The target is a MarR family transcriptional regulator from Micrococcales.

Target sequence: MPGYLPLDLTLACSRFARLAARRADVGVSSVTWRVAAAIDQHGELSISAIAALENVTRPTTTTVVQRLEELGLVRRRTDPSDSRSSLVSLTELGSERLTAWRTQVGDEVEGLLAGLDAAERATLADAVDLLDRLLAEADSAPRRIPAAAPTAAGSDEGVPARPRADDR

Starting nanobody, numbered sequentially along the chain: DVQLQESGGGLVQAGGSLRLSCAASGSISSFLTMGWWRQAPGKEREFVARITRDGETKLADSVKGRFTISIDSAENTLALQMNRLKPEDTAVYYCFAVDWHEYWGQGTQVTVSS

A model of the two together, with the target as the first chain:
Amino acid sequence: MPGYLPLDLTLACSRFARLAARRADVGVSSVTWRVAAAIDQHGELSISAIAALENVTRPTTTTVVQRLEELGLVRRRTDPSDSRSSLVSLTELGSERLTAWRTQVGDEVEGLLAGLDAAERATLADAVDLLDRLLAEADSAPRRIPAAAPTAAGSDEGVPARPRADDR
Amino acid sequence: DVQLQESGGGLVQAGGSLRLSCAASGSISSFLTMGWWRQAPGKEREFVARITRDGETKLADSVKGRFTISIDSAENTLALQMNRLKPEDTAVYYCFAVDWHEYWGQGTQVTVSS
């Protein structure tokens, strides 16, 4: 397979992230961790919004949220705009658990990087900066994520960024 | 490494009471959450009760009003007081605790005879 950067980058990032998570051994499923992280990033989210953001079914999302609630890591309240819907947020304990997981991942990855020299580390740092910029640009532009959930934090002010041609 | 050990299980007649205890090898106050799950023969493990570091409790609907969860800081133990026991409460009861990892005990058998 000749070097095709878009595919090679995607595969390498995916494999690296899975390796890091496996080494951290946090004892929760990938779906559970992604749900917790989505809530952390967006603050308070409905079950439907979580399901849409993580591309997971609504019944599965409900099960994961119930598990997190049983652990005391999230809390629910009735959505004032739809009484059949719940809004979910992290508890302080939930935030502590998520932070601990992120720290453990960092510690495991530090071990993987131990053999790199200064130039190789600088190259990775530049790659991270580029990835962060690309991700920030993708998040600020209207995309295929259903427009029914304008950023769940309720701030929909894409104005400062250069507007994209398409507004979906 | 954290070790959890349940005790207090046994055979009891319906309507009776049991008190389960869970001892931890480390300080119990270091956990974010502790609790109890149970598993009856042929069934999935189900939630019974938990208590957070801040003292907030949650109980399954099936045991509300009959079971009480508490922490005894002096004994460094988690307790589950089970009153008005029913045959449906027959199960292996597992202690769990959460900090950076999830920890589970070996389980203690509770059998409620009619």
């Amino acid at each position: 397979m000749p070097g095709y950067l878009p595919l090679d980058l995607t595969l390498a990032c995916s494999r690296f992230a899975r390796l890091a998570a496996r080494r951290a051994d946090v004892g929760v499923s990938s779906v559970t961790w992604r749900v917790a992280a989505a809530i952390d990033q967006h603050g308070e989210l409905s079950i439907s919004a979580i399901a849409a953001l993580e591309n997971v079914t609504r019944p599965t999302t409900t099960t994961v949220v119930q598990r997190l609630e049983e652990l005391g890591l999230v809390r629910r309240r009735t959505d004032p705009s739809d009484s059949r819907s719940s809004l979910v947020s992290l508890t302080e304990l939930g935030s502590e658990r998520l932070t601990a997981w992120r720290t453990q991942v960092g510690d495991e990855v530090e071990g993987l990087l131990a053999g790199l020299d200064a130039a190789e580390r600088a190259t990775l740092a530049d790659a991270v900066d580029l990835l962060d910029r690309l991700l920030a640009e993708a998040d600020s532009a209207p995309r295929r994520i259903p427009a029914a959930a304008p950023t769940a934090a309720g701030s929909d002010e894409g104005v400062p960024a250069r507007p994209r041609a398409d507004d979906r | 490494d954290v070790q959890l050990q349940e005790s207090g299980g046994g055979l009891v007649q319906a309507g009776g009471s049991l008190r389960l205890s869970c001892a931890a090898s480390g300080s119990i106050s270091s956990f974010l959450t502790m609790g109890w799950w149970r598993q009856a023969p042929g069934k999935e493990r189900e939630f019974v009760a938990r208590i957070t570091r801040d003292g907030e409790t949650k109980l399954a609907d099936s045991v509300k009003g009959r079971f009480t969860i508490s922490i005894d800081s002096a004994e460094n133990t988690l307790a589950l007081q089970m009153n008005r026991l029913k045959p449906e409460d027959t199960a292996v009861y597992y202690c769990f605790a959460v900090d950076w990892h999830e920890y589970w005990g070996q389980g203690t058998q509770v059998t409620v005879s009619s």

All structures and outcomes here come from computer prediction, and real binding may differ.

Would swapping the binder's Phe96 to Arg and His101 to Ala give a better binder than the starting design, our first baseline?

Prediction: No, a far worse binder. In CDR3, Phe96 rests against target Leu71, while His101 only grazes target Asp25. The mutant has no reliable pose, plausibly because a charge replaces a ring beside that hydrophobic leucine, though neither swap is tested alone.

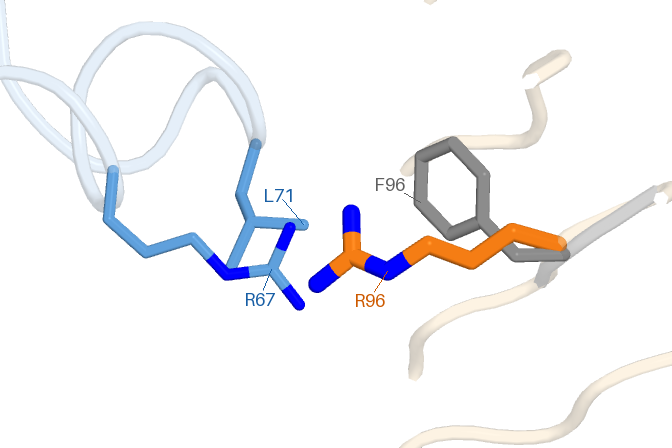
Phe96 to Arg near target Arg67 and Leu71, with the old side chain gray, the new one orange and target residues blue. Each close-up shows one of several predicted models, with close polar atoms joined by dashes; only those that persist from model to model count as bonds in the text.

Do Thr52 to Asp and Val98 to Ile strengthen the binder's hold?

Prediction: No, binding gets much weaker. Thr52 in CDR2 lies against target Leu93, and Val98 in CDR3 against target Arg97. The mutant finds no dependable placement. Aspartate may be a poor neighbor for the nonpolar leucine.

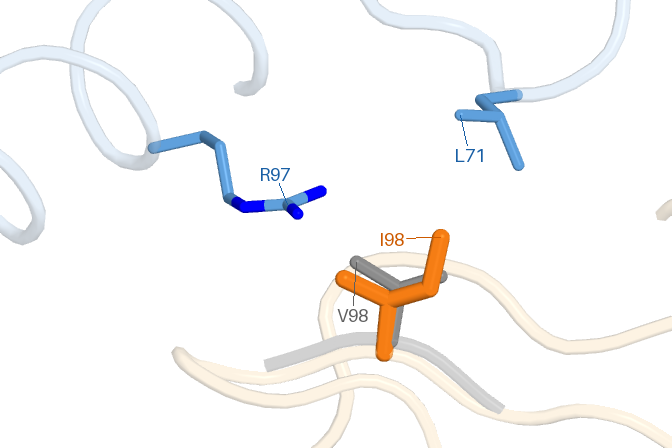
Val98 to Ile, with target Leu71 and Arg97.

With Arg53 to His, Asp99 to Tyr and Glu102 to Asp, is binding stronger or weaker?

Prediction: Much weaker. Arg53 in CDR2 forms a salt bridge with target Glu96. In CDR3, Glu102 pairs with target Arg67 and Arg97, and Asp99 brushes Arg97. Shorter side chains may fail to make these bridges, but the model offers no clear pose to check.

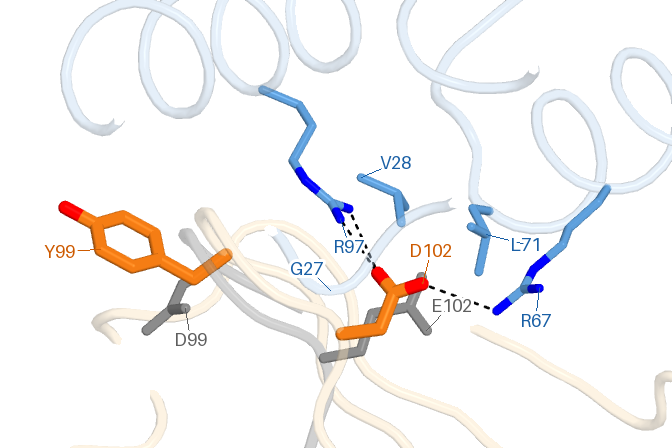
Glu102 to Asp and Asp99 to Tyr, with target Val28, Arg67 and Arg97.

Would Arg53 to Leu disrupt binding?

Prediction: Yes, severely. Leucine cannot pair with target Glu96, and the binder no longer docks convincingly. This lone swap suggests that the salt bridge is an anchor.

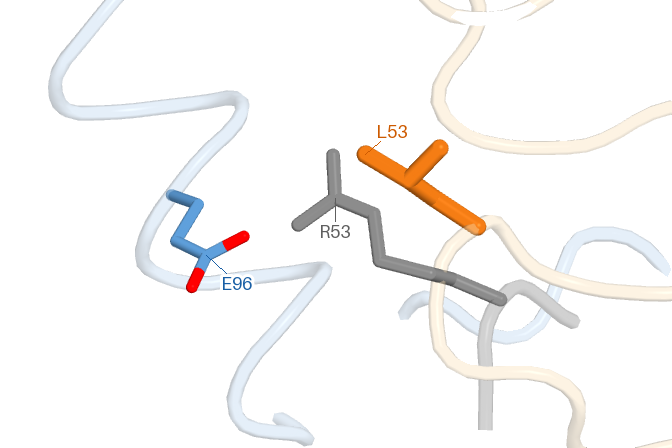
Arg53 to Leu, with target Glu96.

Would ordering Arg50 to Tyr, Arg53 to Gln and Val98 to Ile give a better binder?

Prediction: No, a far worse one. Arg50 in CDR2 hydrogen-bonds to the backbone of target Glu69 and Glu70 and leans on Glu70. The mutant, which has no settled pose, removes both this arginine and the charge facing target Glu96. Either loss could outweigh any effect of Ile98.

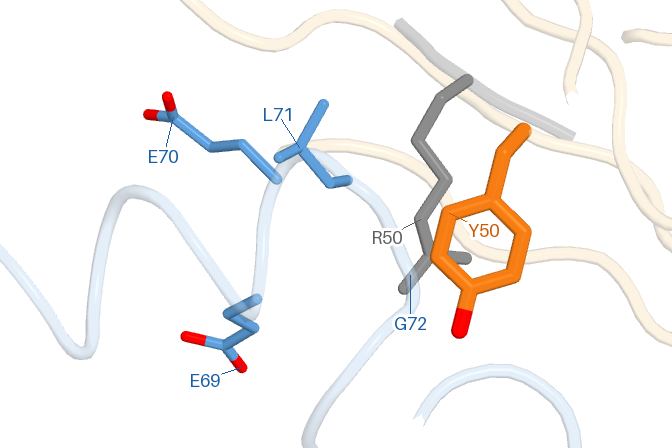
Arg50 to Tyr, with target Glu69, Glu70 and Leu71.

Does Val98 to Ile alone strengthen the hold?

Prediction: Yes, it strengthens binding. Valine touches target Arg97, while isoleucine, one carbon larger, also reaches target Leu71 and Leu73, apparently filling a hydrophobic gap. The two earlier mutants containing it probably suffer from their other swaps. Ile98 joins the baseline.

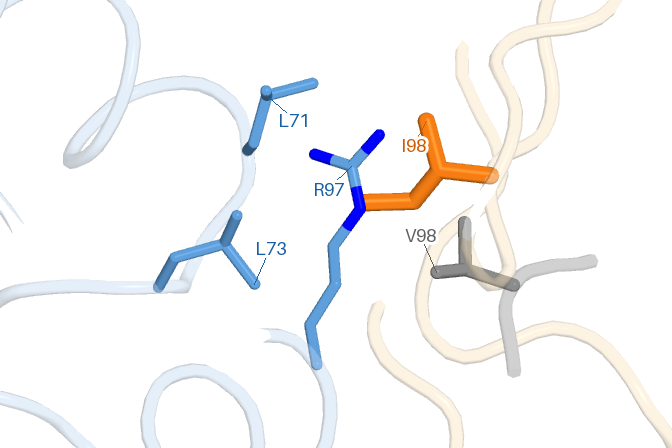
Val98 to Ile, with target Leu71, Leu73 and Arg97.

Which word fits binding after Glu102 to Lys, stronger or weaker?

Prediction: Weaker, by a wide margin. Glu102 now sits against target Val28, and with lysine the pose becomes uncertain. Target Arg67 and Arg97, the glutamate's partners in the starting design, may repel a positive charge.

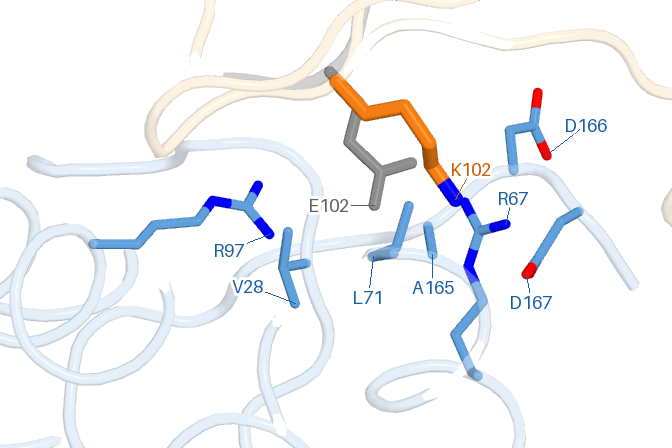
Glu102 to Lys, with target Val28, Arg67 and Arg97.

Would Trp100 to Ile with Glu102 to Gln disrupt binding?

Prediction: No, it enhances binding. In CDR3, Trp100 contacts only target Ala100. Isoleucine nestles among target Val26, Ala100, Trp101 and Gln104, and its backbone hydrogen-bonds to Arg97, suggesting that a compact side chain seats the loop better. Gln102 keeps the contact with target Val28 and adds a hydrogen bond to the Gly27 backbone. The swaps share the credit, and both enter the baseline.

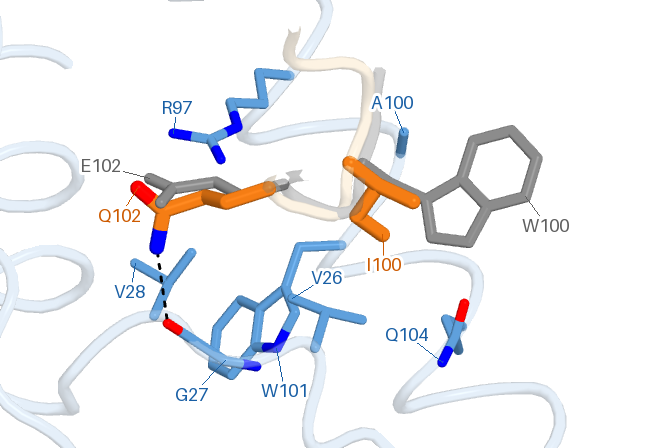
Trp100 to Ile and Glu102 to Gln, with target Val26, Gly27, Val28, Ala100 and Trp101.

Would Leu32 to Phe, Arg50 to Tyr and Lys58 to Ser make a better binder?

Prediction: No, a far worse binder. Leu32 in CDR1 lies along target Glu96 and Arg97, while Lys58 in CDR2 skims target Glu69 and Glu70. No trustworthy pose emerges. Losing Arg50's hydrogen bonds is one likely cause, and crowding by phenylalanine is another.

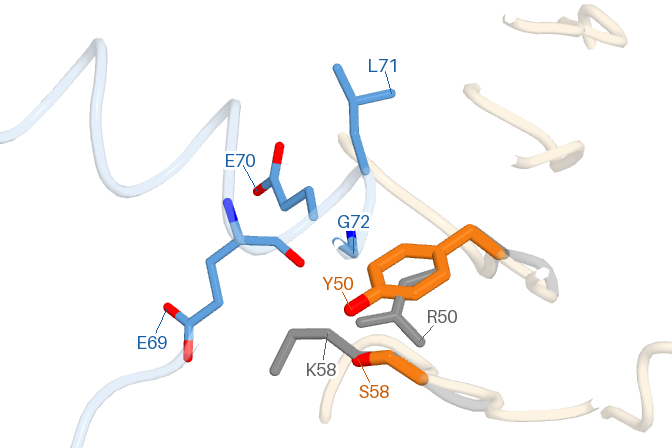
Arg50 to Tyr and Lys58 to Ser, with target Glu69 and Glu70.

Does His101 to Arg tighten the binder's grip?

Prediction: No, binding stays roughly where it was. Both side chains rest on target Val26. The pose shifts and the binder's Tyr94 meets target Pro163, with no clear benefit. The baseline keeps histidine.

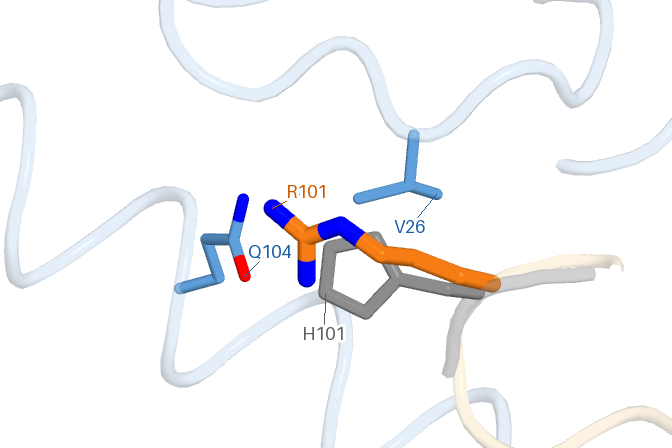
His101 to Arg, with target Val26 and Gln104.

After Leu32 to Phe, Asp54 to Glu and Ile98 to Val, is binding stronger or weaker?

Prediction: Much weaker. Asp54 in CDR2 hardly meets target Leu93, whereas Leu32 and Ile98 both make packing contacts. Valine presumably gives up the reach to target Leu71 and Leu73. Yet the starting design docks with Val98 and this mutant does not dock reliably, so the other swaps probably contribute.

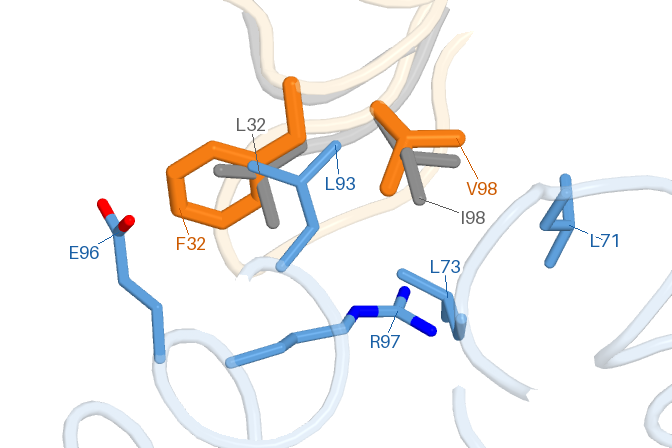
Leu32 to Phe and Ile98 to Val, with target Leu71, Leu73, Glu96 and Arg97.

Would Ser29 to Asp, Phe96 to Ile and His101 to Arg disrupt binding?

Prediction: No, they enhance it. Position 96 trades target Leu71 for Pro160, and the binder's framework Trp37 takes up contact with Leu71. Arg101 stays on target Val26, and position 29 in CDR1 has no steady contact before or after. Ile98 loses target Arg97, and Gln102 loses target Gly27 and Val28. Hydrophobic repacking may explain the gain, though Ile96 is never tested alone. All three swaps pass into the baseline.

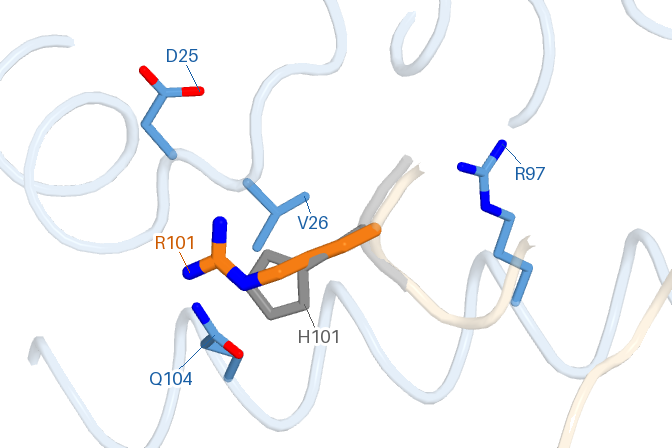
His101 to Arg, with target Asp25, Val26, Arg97 and Gln104.

Would ordering Ile98 to Thr with Ile100 to Arg give a better binder?

Prediction: No, a far worse one. These isoleucines cover target Leu71 and Leu73 and the patch around target Val26, Ala100 and Trp101. Polar and charged replacements probably suit these largely nonpolar surfaces badly, and the model cannot place the mutant with confidence.

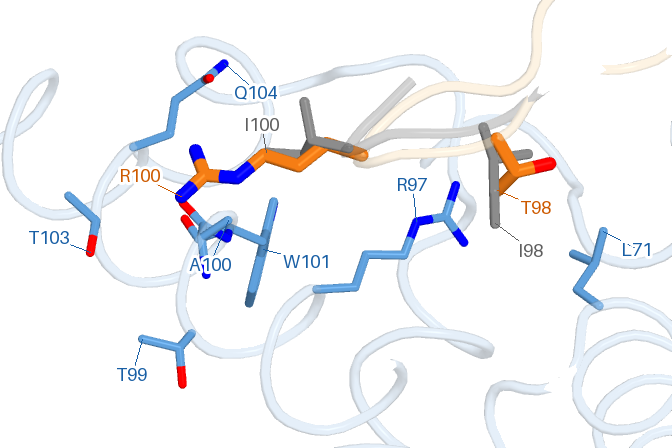
Ile100 to Arg and Ile98 to Thr, with target Leu71, Ala100 and Trp101.

Do Thr33 to Ser, Ile100 to Trp and Gln102 to Val strengthen the hold?

Prediction: No, binding gets much weaker. Thr33 in CDR1 touches target Leu71 and hydrogen-bonds to its backbone, and Gln102 now lies against target Glu157. Serine lacks threonine's methyl group, and tryptophan may overfill Ile100's niche. Without a credible pose, the causes cannot be separated.

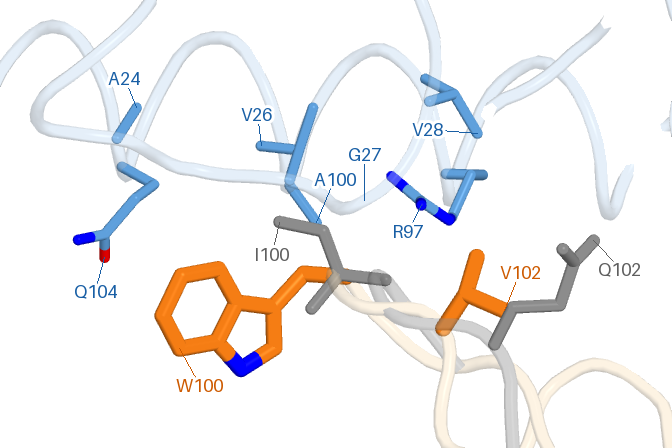
Ile100 to Trp and Gln102 to Val, with target Val26, Val28 and Ala100.

Pick the word for binding with Leu32 to Val: stronger or weaker?

Prediction: Weaker, and greatly so. The shorter valine touches target Leu93 instead of Glu96 and Arg97. Ile98 regains target Arg97 but loses Leu73, and Ile100 loses target Trp101 and its backbone bond to Arg97. Leucine thus seems to help seat CDR3.

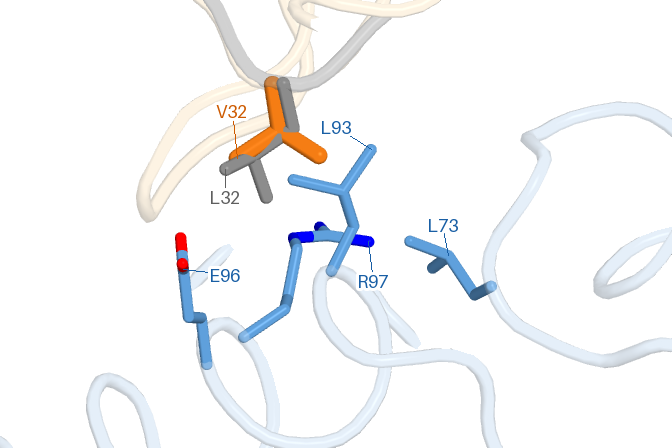
Leu32 to Val, with target Leu73, Leu93, Glu96 and Arg97.

Would Lys58 to Ala with Ile100 to Trp disrupt binding?

Prediction: Yes, binding is weakened. Alanine drops a faint contact with target Glu69. Tryptophan keeps target Val26, Ala100 and Gln104 but loses Trp101 and the backbone bond to Arg97, although Ile98 regains that arginine. The bulky ring is the likelier cause, but the lost lysine charge may matter too.

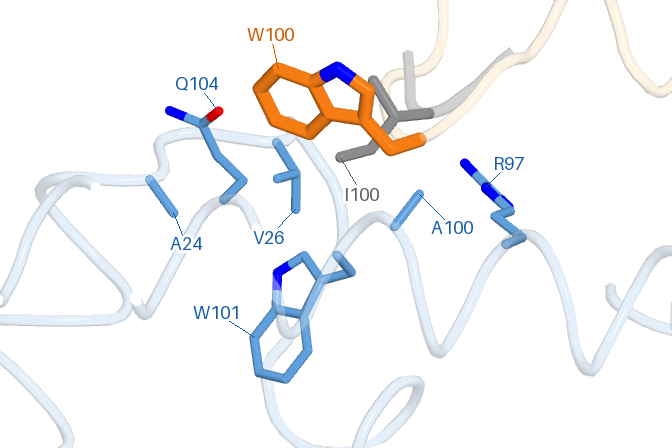
Ile100 to Trp, with target Val26, Arg97, Ala100, Trp101 and Gln104.

Would Arg50 to Tyr with Lys58 to Arg make a better binder?

Prediction: No, a far worse binder, with no convincing pose. Position 58, at the fringe of target Glu69, stays positive, so suspicion falls on losing Arg50's bonds to the backbone of target Glu69 and Glu70.

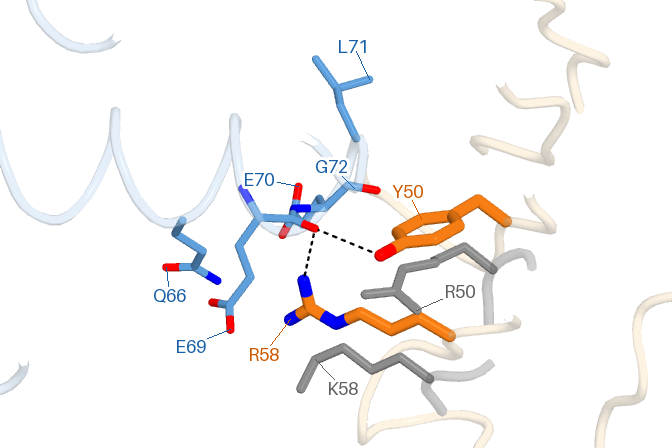
Arg50 to Tyr and Lys58 to Arg, with target Gln66, Glu69 and Glu70.

Does Arg50 to Gly strengthen the hold?

Prediction: No, binding gets much weaker. Glycine has no side chain to reach target Glu69 and Glu70, and no stable placement is found. Like the tyrosine mutants, this suggests that the end of this target helix needs a long, positive hydrogen-bond donor.

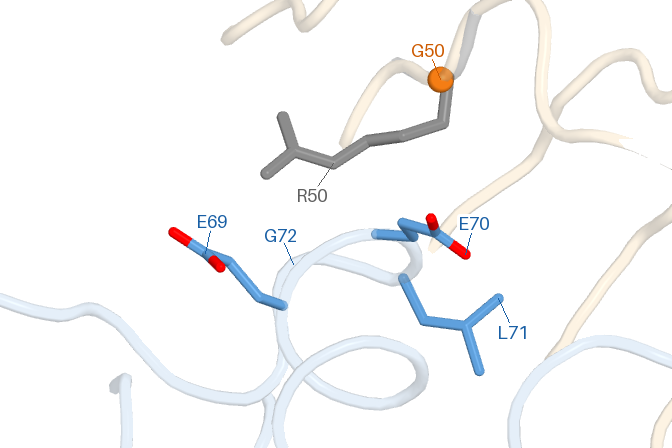
Arg50 to Gly, with target Glu69, Glu70, Leu71 and Gly72.

The best design carries Ser29 to Asp, Phe96 to Ile, Val98 to Ile, Trp100 to Ile, His101 to Arg and Glu102 to Gln. It is predicted to bind far better than the start, with a confidently modelled interface.

Final sequence: DVQLQESGGGLVQAGGSLRLSCAASGSIDSFLTMGWWRQAPGKEREFVARITRDGETKLADSVKGRFTISIDSAENTLALQMNRLKPEDTAVYYCIAIDIRQYWGQGTQVTVSS

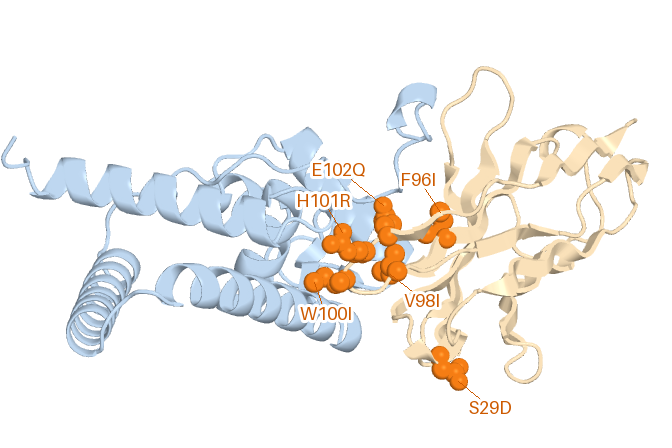
The final complex, with the target pale blue, the binder pale orange and side chains that differ from the start as orange spheres.

The predictions favor two arginine anchors on the binder: Arg50 against the backbone of target Glu69 and Glu70, and Arg53 paired with target Glu96. They also favor medium-sized hydrophobic side chains: Leu32 along target Glu96 and Arg97, Ile98 on target Leu71 and Leu73, and Ile100 among target Val26, Ala100, Trp101 and Gln104. The binder's Thr33 and Trp37 help cover target Leu71, its Phe47 rests on target Glu70, its Thr52 on target Leu93, and its Ile96 on target Pro160. Position 101 accepts histidine or arginine, and neutral glutamine suits 102.

The predictions argue against replacing either arginine anchor, shortening Leu32 or putting lysine at 102. With less certainty, since these swaps come in combinations, they also disfavor charges at 52, 96 and 100, a polar residue at 98, and bulky rings at 32 and 100.